Designing a minibinder against a Ruminococcus phage tail terminator protein

Target sequence: MMTNESVMAWLQTLPVRADNYYCGILDRKKEKSFGVYQLSRRKNETAIGGRDPTRTRTHGVSLLVHWNHSTRQTQNAAIALYEAIAAAGTAQVGSCRAVYFQMQQNEPIDVGTDDNGICEYVIEFVIYYEEETAWEQ

Starting minibinder, 82 residues: SNFANQVLDMYRFTDGGIQFMFLVNDEGNYLTLRKDLRTGAPAREMTRDEFLAARARVRELAETDPSLRGAVEAAEIIDRLQ

Predicted complex (target, then binder):
């Protein structure tokens, strides 16, 4: 199954860069950070066999953009990142092959500023992916 | 709404340089994707009209290609869910 660490590593391949990347506790005093967290809305179901389809799984991501003290620069970074994810297409994410990035909103979500005055946005998306077969690892 | 952490079966076919993908599971979740292989643009979700056209096309192709029967069945399930 896809991990948040593998998503964090994949984010570092995008043309939109942060200075700091997290998939756990974020240092809120550091500017220009992306944080990768799990987005989960429902209990997982077990796949139902009996058809000759490709098995596809989903991984939900809540992506925190923790930027700087400028609302304009923070929004611009969040929009650029949102557009890069939406346009990613197929990608290798760790041992998984992502086939579609489904954005949960039409834009990044302004979540205000933290206690240090650093502006934040959230980007929510679901990754549809296939797991690598055993002989491909 | 509730697509995180799910498992779906993907059925795909290619026609006219366009790849069509029907994803469905037993809880009634579905996704319909198209990818234009000629341009290399990323896959996108089908509109309802695009889906209906893809369903009609895969039904036609399946008359002479039994490997597409799963894709036809998936399309019929998705049509009932929309």
């Amino acid at each position: 199954m896809m991990t948040n660490e593998s998503v964090m590593a994949w984010l570092q391949t995008l043309p939109v860069r942060a200075d700091n990347y997290y998939c756990g506790i974020l240092d809120r005093k550091k500017e220009k950070s992306f944080g990768v967290y799990q987005l989960s809305r429902r209990k997982n179901e077990t796949a139902i066999g009996g058809r000759d389809p490709t098995r596809t799984r989903t991984h939900g991501v809540s992506l925190l953009v923790h930027w700087n003290h400028s609302t304009r620069q923070t929004q611009n970074a969040a929009i650029a990142l949102y557009e890069a994810i939406a346009a990613a297409g197929t990608a290798q994410v760790g041992s998984c092959r992502a086939v579609y990035f489904q954005m949960q909103q039409n834009e990044p979500i302004d979540v205000g500023t933290d206690d240090n005055g650093i502006c934040e946005y959230v980007i929510e998306f679901v990754i549809y992916y296939e797991e690598e077969t055993a002989w491909e690892q | 709404s509730n697509f995180a952490n799910q498992v779906l079966d993907m059925y795909r076919f290619t026609d006219g340089g366009i790849q069509f993908m029907f994803l469905v599971n037993d809880e009634g979740n579905y996704l319909t994707l198209r990818k234009d292989l000629r341009t290399g643009a990323p896959a996108r979700e089908m509109t309802r009209d695009e889906f209906l056209a893809a369903r009609a096309r895969v039904r036609e192709l399946a008359e002479t290609d039994p490997s597409l029967r799963g894709a036809v069945e998936a399309a019929e399930i998705i049509d009932r869910l929309q």

The site centers on the target's strand from T54 to T58, which pairs backbone to backbone with the binder's first strand. Beside it lie the target's long loop from L39 to P53 and a patch formed by Y100, Q102 and Y128, which faces the binder's other strands and the loop after them. Structures and outcomes here are all computed predictions of binding, not measurements. Each variant is compared with the baseline, the best design up to that point.

What happens with D9E/Y11F/I77V? The variant scores below the baseline. The binder's longer E9 reaches a salt bridge with the target's R55, F11 adds packing on the target's I48, and V77 just grazes that residue. These look like gains, so the contacts do not explain the decline.

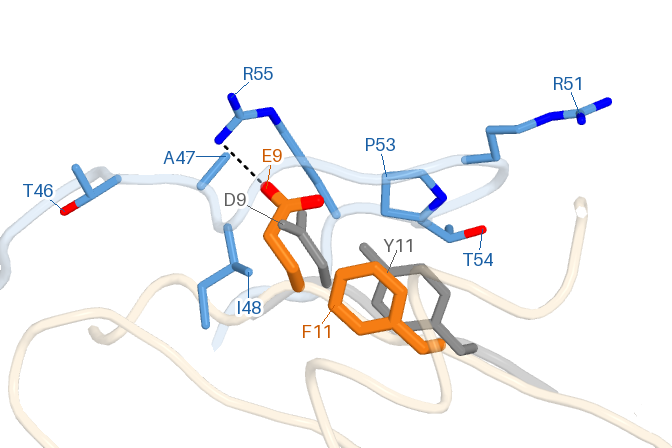
D9E and Y11F near the target's I48, P53 and R55, with old side chains gray, new ones orange and target residues blue. Here and below, any dashes link polar atoms that lie close in one sampled model; the discussion ignores those that don't recur across predictions.

How does N2D/L8M/L31M fare? It is predicted to be deleterious, and no reliable bound structure emerges. In the baseline, the binder's N2 rests on the target's R42, L8 pairs with the target's T56, and L31 lies against the target's Y100 and Y128. Flexible methionines may support this interface less well, though the added charge could also matter.

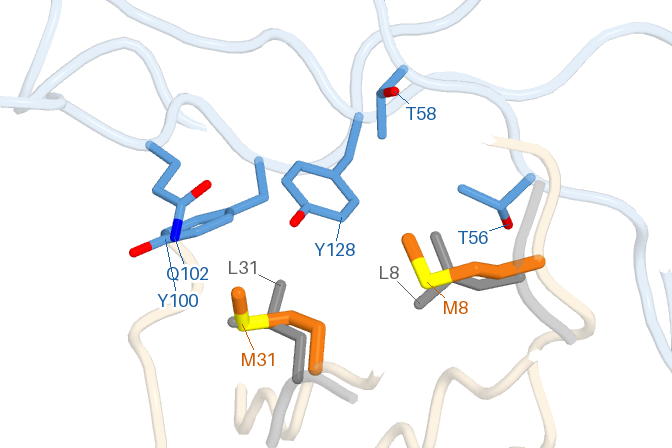
L8M and L31M with the target's T56, T58, Y100 and Y128.

And F3H/L31F/R44N? This variant falls far below the baseline and cannot be placed with confidence. The binder's F3 had bonded to the target's T58 through backbone, while R44 only brushed the target's Y100. A phenylalanine at binder position 31 may crowd the two target tyrosines, but it is not tested alone.

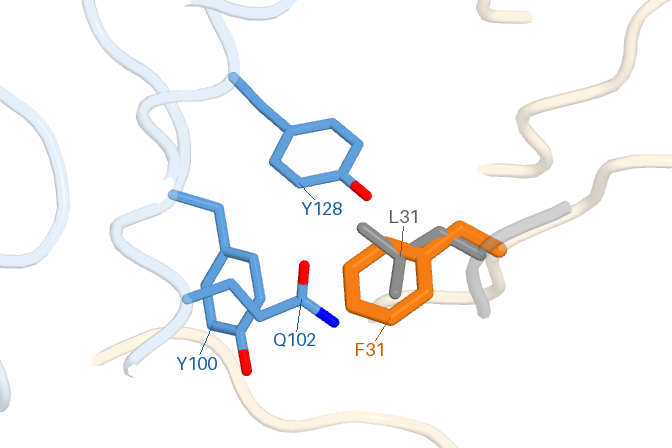
L31F beside the target's Y100, Q102 and Y128.

What does D9A/M10S/A43L do? It scores lower, with an uncertain binding position. The binder's D9 had touched the target's P53, and M10 both paired with and packed against the target's T54. Shrinking them plausibly thins the interface, while L43 adds bulk where alanine skimmed the target's V99 and Y100.

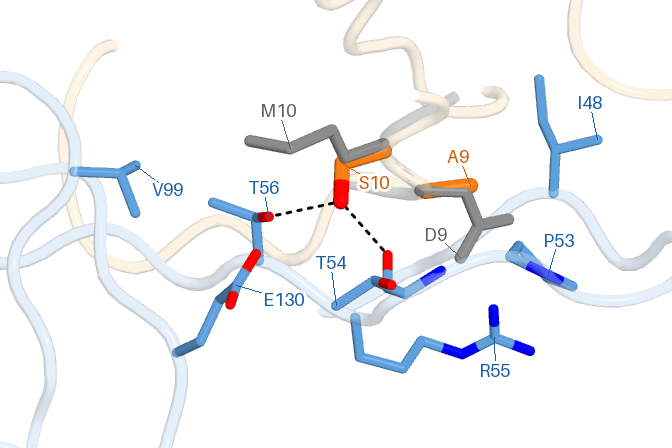
M10S and D9A near the target's P53, T54 and T56.

Where does V7Y/E27Y/E45W land? Far below the baseline, with no dependable complex. Large aromatics replace the binder's V7, which lay on the target's R57, and its E27, which sat close to the target's like-charged E45. The binder's own E45 had hydrogen-bonded to the target's Y100 and Q102, and tryptophan cannot accept those bonds as a carboxylate does.

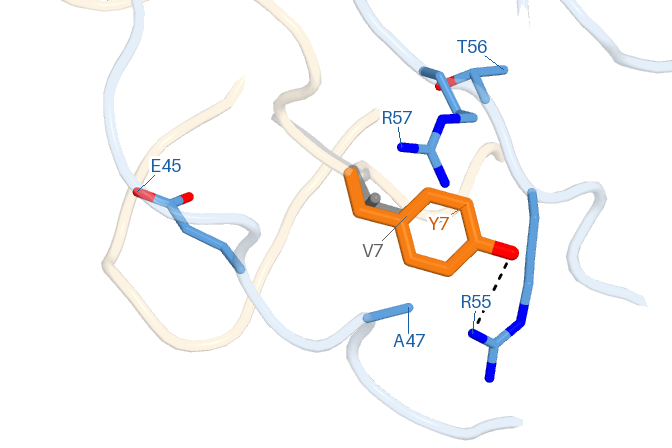
V7Y with the target's R55, T56 and R57.

What is the effect of Q6L/L8F/M10L? The combination is predicted to be deleterious. Strand pairing survives, the binder's F8 adds packing on the target's T58 and Y128, and L10 leans on the target's T56 instead of T54. However, hydrogen bonds from the binder's R12 to the target's T54 and from the binder's E45 to the target's Q102 disappear, which may offset the new packing.

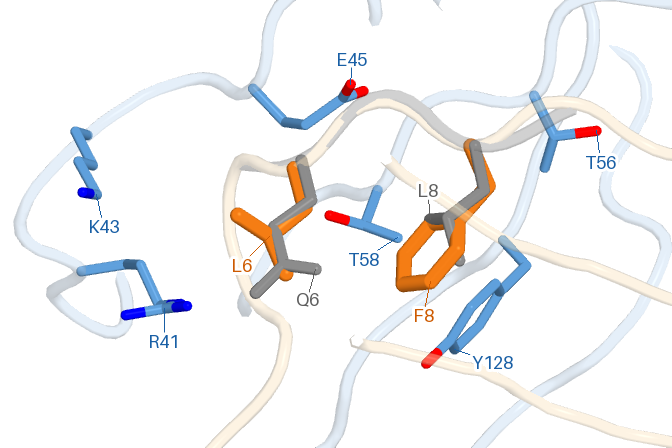
L8F and Q6L with the target's E45, T56, T58 and Y128.

How about D26E/P42I/E45M? The result is a lower score and no trustworthy placement. The binder's D26 had touched the target's I48, near the negative charge of the target's E45, and glutamate keeps that repulsion possible. The other replacements remove a rigid proline that sat on the target's A87 and G89, and the carboxylate that bonded to its Y100 and Q102.

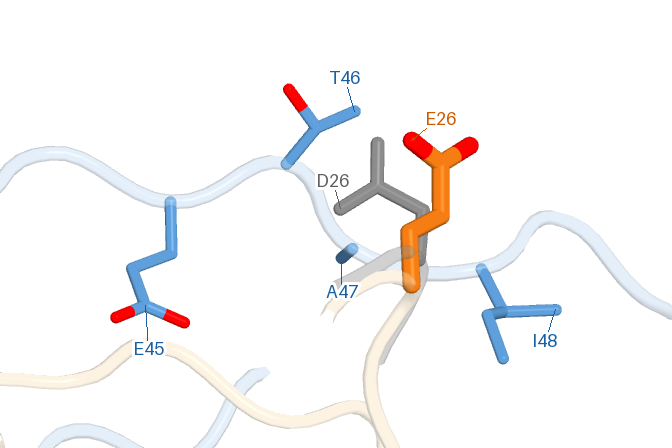
D26E near the target's E45, T46 and I48.

What comes of R12S/E27M/A43E? It is predicted to be strongly deleterious, and the binding mode is unresolved. The binder's R12 had formed a salt bridge with the target's E130 and a hydrogen bond with T54, and serine is too short and uncharged to substitute. Removing the charge at binder position 27 does not rescue the variant, which also puts an acid near the target's V99.

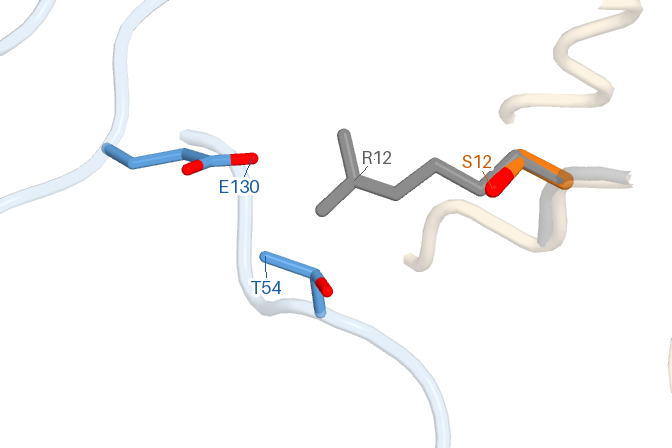
R12S with the target's T54 and E130, the variant overlaid on the earlier design's pose.

How does F3P/T64R/D79E compare? It scores below the baseline. The binder's P3 keeps the backbone bond to the target's T58 and adds contact with its V126, while both helix replacements stay clear of the target. The contacts offer no evident reason for the drop.

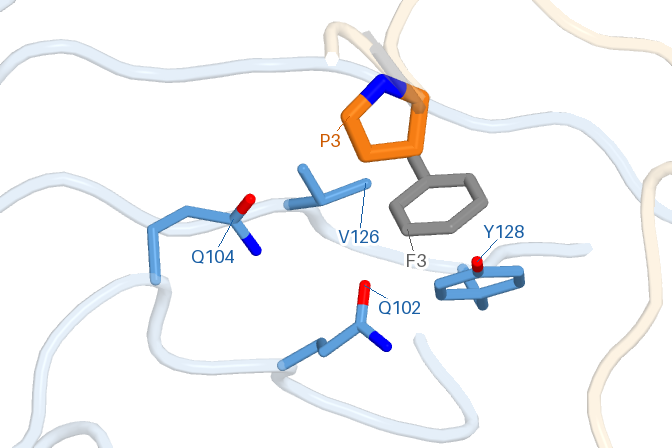
F3P near the target's Q104, V126 and Y128.

What about Q6R/R12F/E73D? The score drops steeply, and no convincing complex forms. Phenylalanine at binder position 12 cannot make the salt bridge to the target's E130. Position 6, which paired with the target's T58, gains a positive charge near the target's R42, and position 73 had no stable contact. Either arginine change could be responsible.

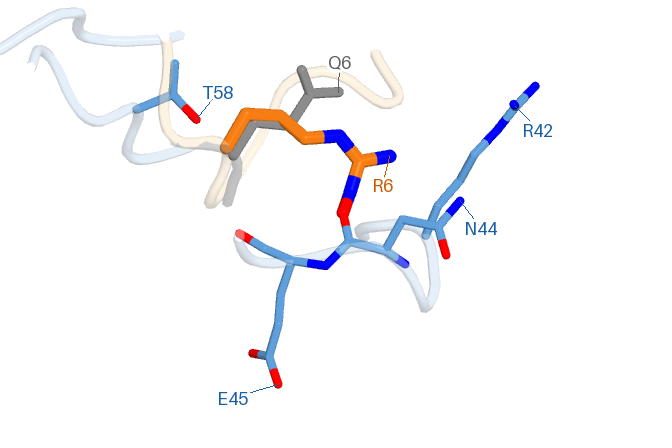
Q6R with the target's R42, E45 and T58.

What follows from L8F/D9P/D79A? This variant scores far below the baseline, without a credible bound structure. Proline replaces the binder's D9, which touched the target's P53, between residues that pair with the target's T56 and T54. It lacks a backbone NH and often distorts strands, making it a likelier cause than the neighboring F8 or the distant A79.

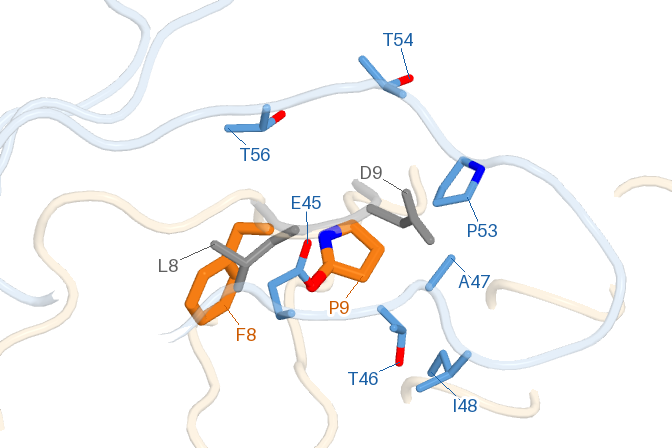
D9P and L8F near the target's P53, T54 and T56.

How does N2Q/P42I/E45Q turn out? It is predicted to be deleterious, with its placement again in doubt. The binder's N2, beside the target's R42, is lengthened, and its P42 on the target's A87 and G89 is lost once more. Glutamine at binder position 45 could still hydrogen-bond but lacks the charge. The effects cannot be separated.

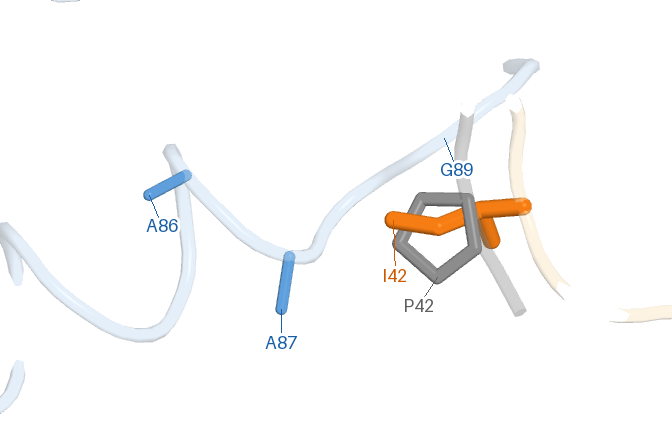
P42I beside the target's A86, A87 and G89.

What happens with F3L/V7E/L8F? It scores far above the baseline and replaces it. Where valine only packed on the target's R57, the binder's E7 forms salt bridges with the target's R55 and R57 and touches I48. F8 keeps its pairing with the target's T56 and extends onto T58 and Y128, while L3 retains the backbone bond to T58. The binder's N2 gains contact with the target's L39, though R12 loses its bond to the target's T54. Since F8 also appears in lower-scoring variants, the charge match at position 7 is an appealing explanation, but it is not isolated.

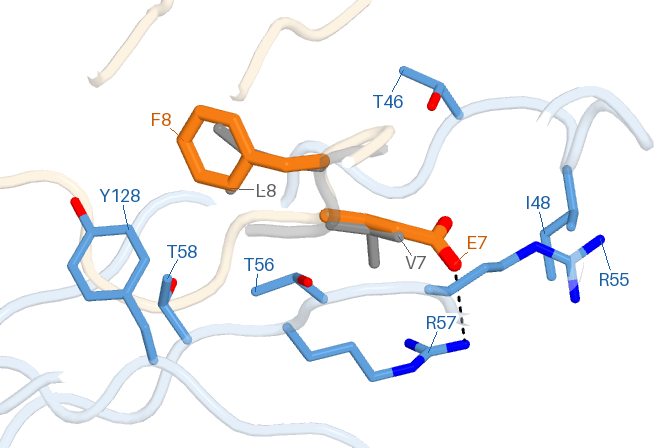
V7E and L8F with the target's R55, R57, T58 and Y128.

Where does L31V/E63R/I77R land? It is predicted to be beneficial and becomes the baseline. The binder's smaller V31 stays on the target's Y128 but lets go of Y100, and neither helix arginine makes a lasting target contact. Valine suits strands and may fit more easily here, but the contacts alone do not account for the gain.

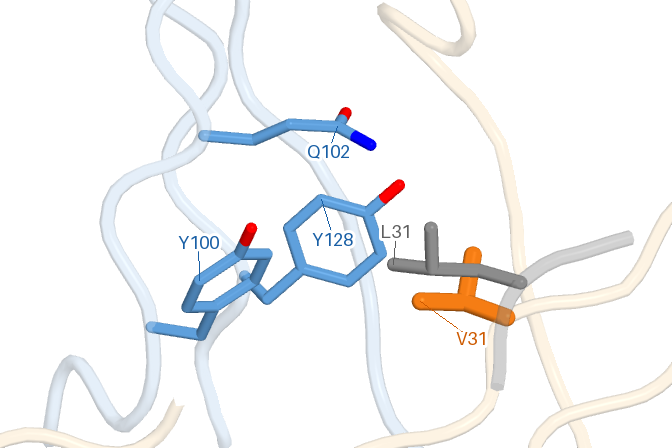
L31V beside the target's Y100, Q102 and Y128.

What does L23Q/N25V/L33I do? It scores far lower, and no reliable complex is found. The binder's L23 had packed against the target's T56 and Y128, and L33 against the target's Y100, while N25 had no stable contact. A polar glutamine probably suits that packed surface poorly, and isoleucine's different branching may add to the cost.

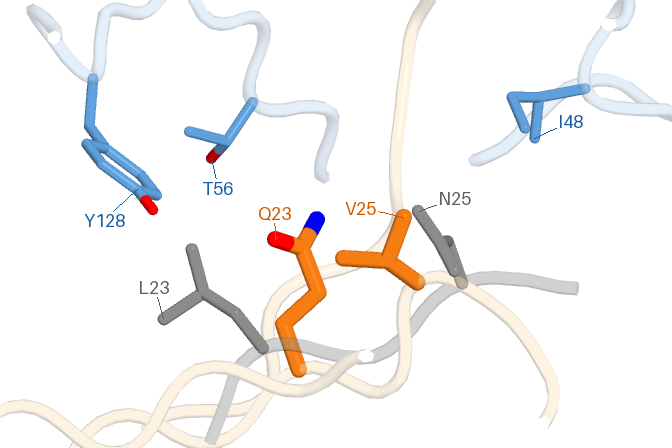
N25V and L23Q with the target's I48, T56 and Y128, the variant overlaid on the earlier design's pose.

And Q19E/T64R/D79A? The variant scores above the baseline, and all three replacements are carried forward. None of these binder positions holds a steady target contact before or after, so any effect is presumably indirect. R64 and A79 each appeared earlier in a lower-scoring variant, showing how little a combined result says about one member.

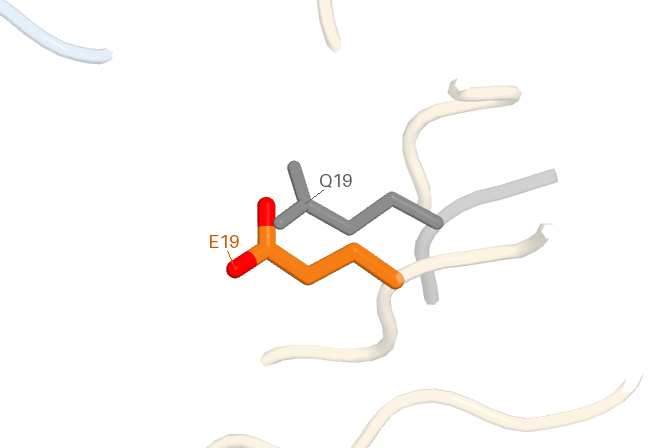
Q19E, with no target residue near enough to be drawn.

How does E7D/Y11F/E45R fare? It is predicted to be strongly deleterious. The binder's shorter D7 keeps the salt bridge to the target's R57 but loses the packing E7 has on A47 in this baseline. F11 gives up tyrosine's faint contact with the target's R51 and D52. The binder's R45 still bonds to the target's Q102 but neither bonds to nor packs on Y100, plausibly an important loss.

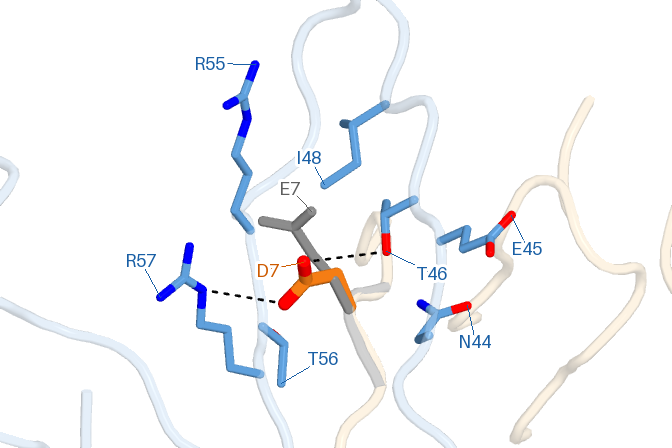
E7D near the target's T46, R55 and R57.

What is the effect of S1H/A4G/Q6E? The score falls far below the baseline. The binder's E6 keeps its pairing with the target's T58 and gains a salt bridge to R42, but leaves the target's E45. H1 and G4 touch the target only lightly, and the binder's N2 slips off the target's L39. A more flexible, shifted N-terminus may cost more than the salt bridge returns.

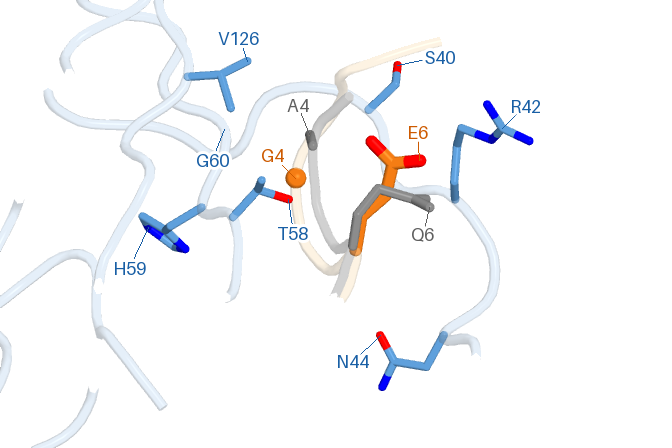
Q6E and A4G with the target's R42, T58 and G60.

What comes of S1G/A4H/R69K? This too scores far below the baseline. The binder's G1 and K69 make no steady contact, and H4 skims the target's R41 to K43 and T58, where alanine also approached L39, G60 and V126. The binder's E7 picks up the target's T46, but N2 again loses the target's L39, suggesting that the larger histidine displaces the N-terminus.

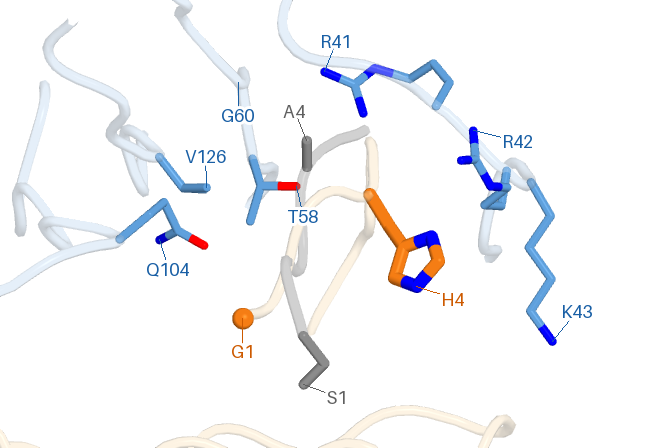
A4H and S1G near the target's R41, R42, T58 and V126.

The best design overall carries F3L/V7E/L8F, L31V/E63R/I77R and Q19E/T64R/D79A. It scores far above the starting design, and its interface is predicted with confidence.

Final sequence: SNLANQEFDMYRFTDGGIEFMFLVNDEGNYVTLRKDLRTGAPAREMTRDEFLAARARVRELARRDPSLRGAVEAAERIARLQ

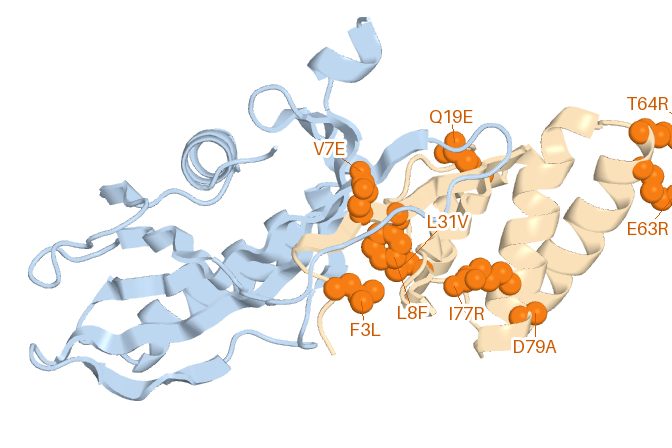
The final complex, with the target pale blue, the binder pale orange and side chains that differ from the start as orange spheres.

What, then, does this target want from a binder? The predictions favor an unbroken strand, with binder positions 5, 6, 8 and 10 paired to the target's T58, T56 and T54. Along it, they favor glutamate at 7 facing the target's R57, phenylalanine at 8 on T58 and Y128, methionine at 10 on T54 and T56, and arginine at 12 opposite E130. Aliphatic residues at binder positions 23, 31 and 33 cover the target's T56, Y128 and Y100. The binder's P42 rests on the target's A87 and G89, and its E45 bonds to the target's Y100 and Q102.

The predictions disfavor proline within the pairing strand, a polar residue at 23, extra bulk at 31, replacing R12, P42 or E45, and changes around A4 that pull the binder's N2 from the target's L39. Because every variant combines replacements, these preferences are inferences, and a new contact or salt bridge does not by itself ensure better predicted binding.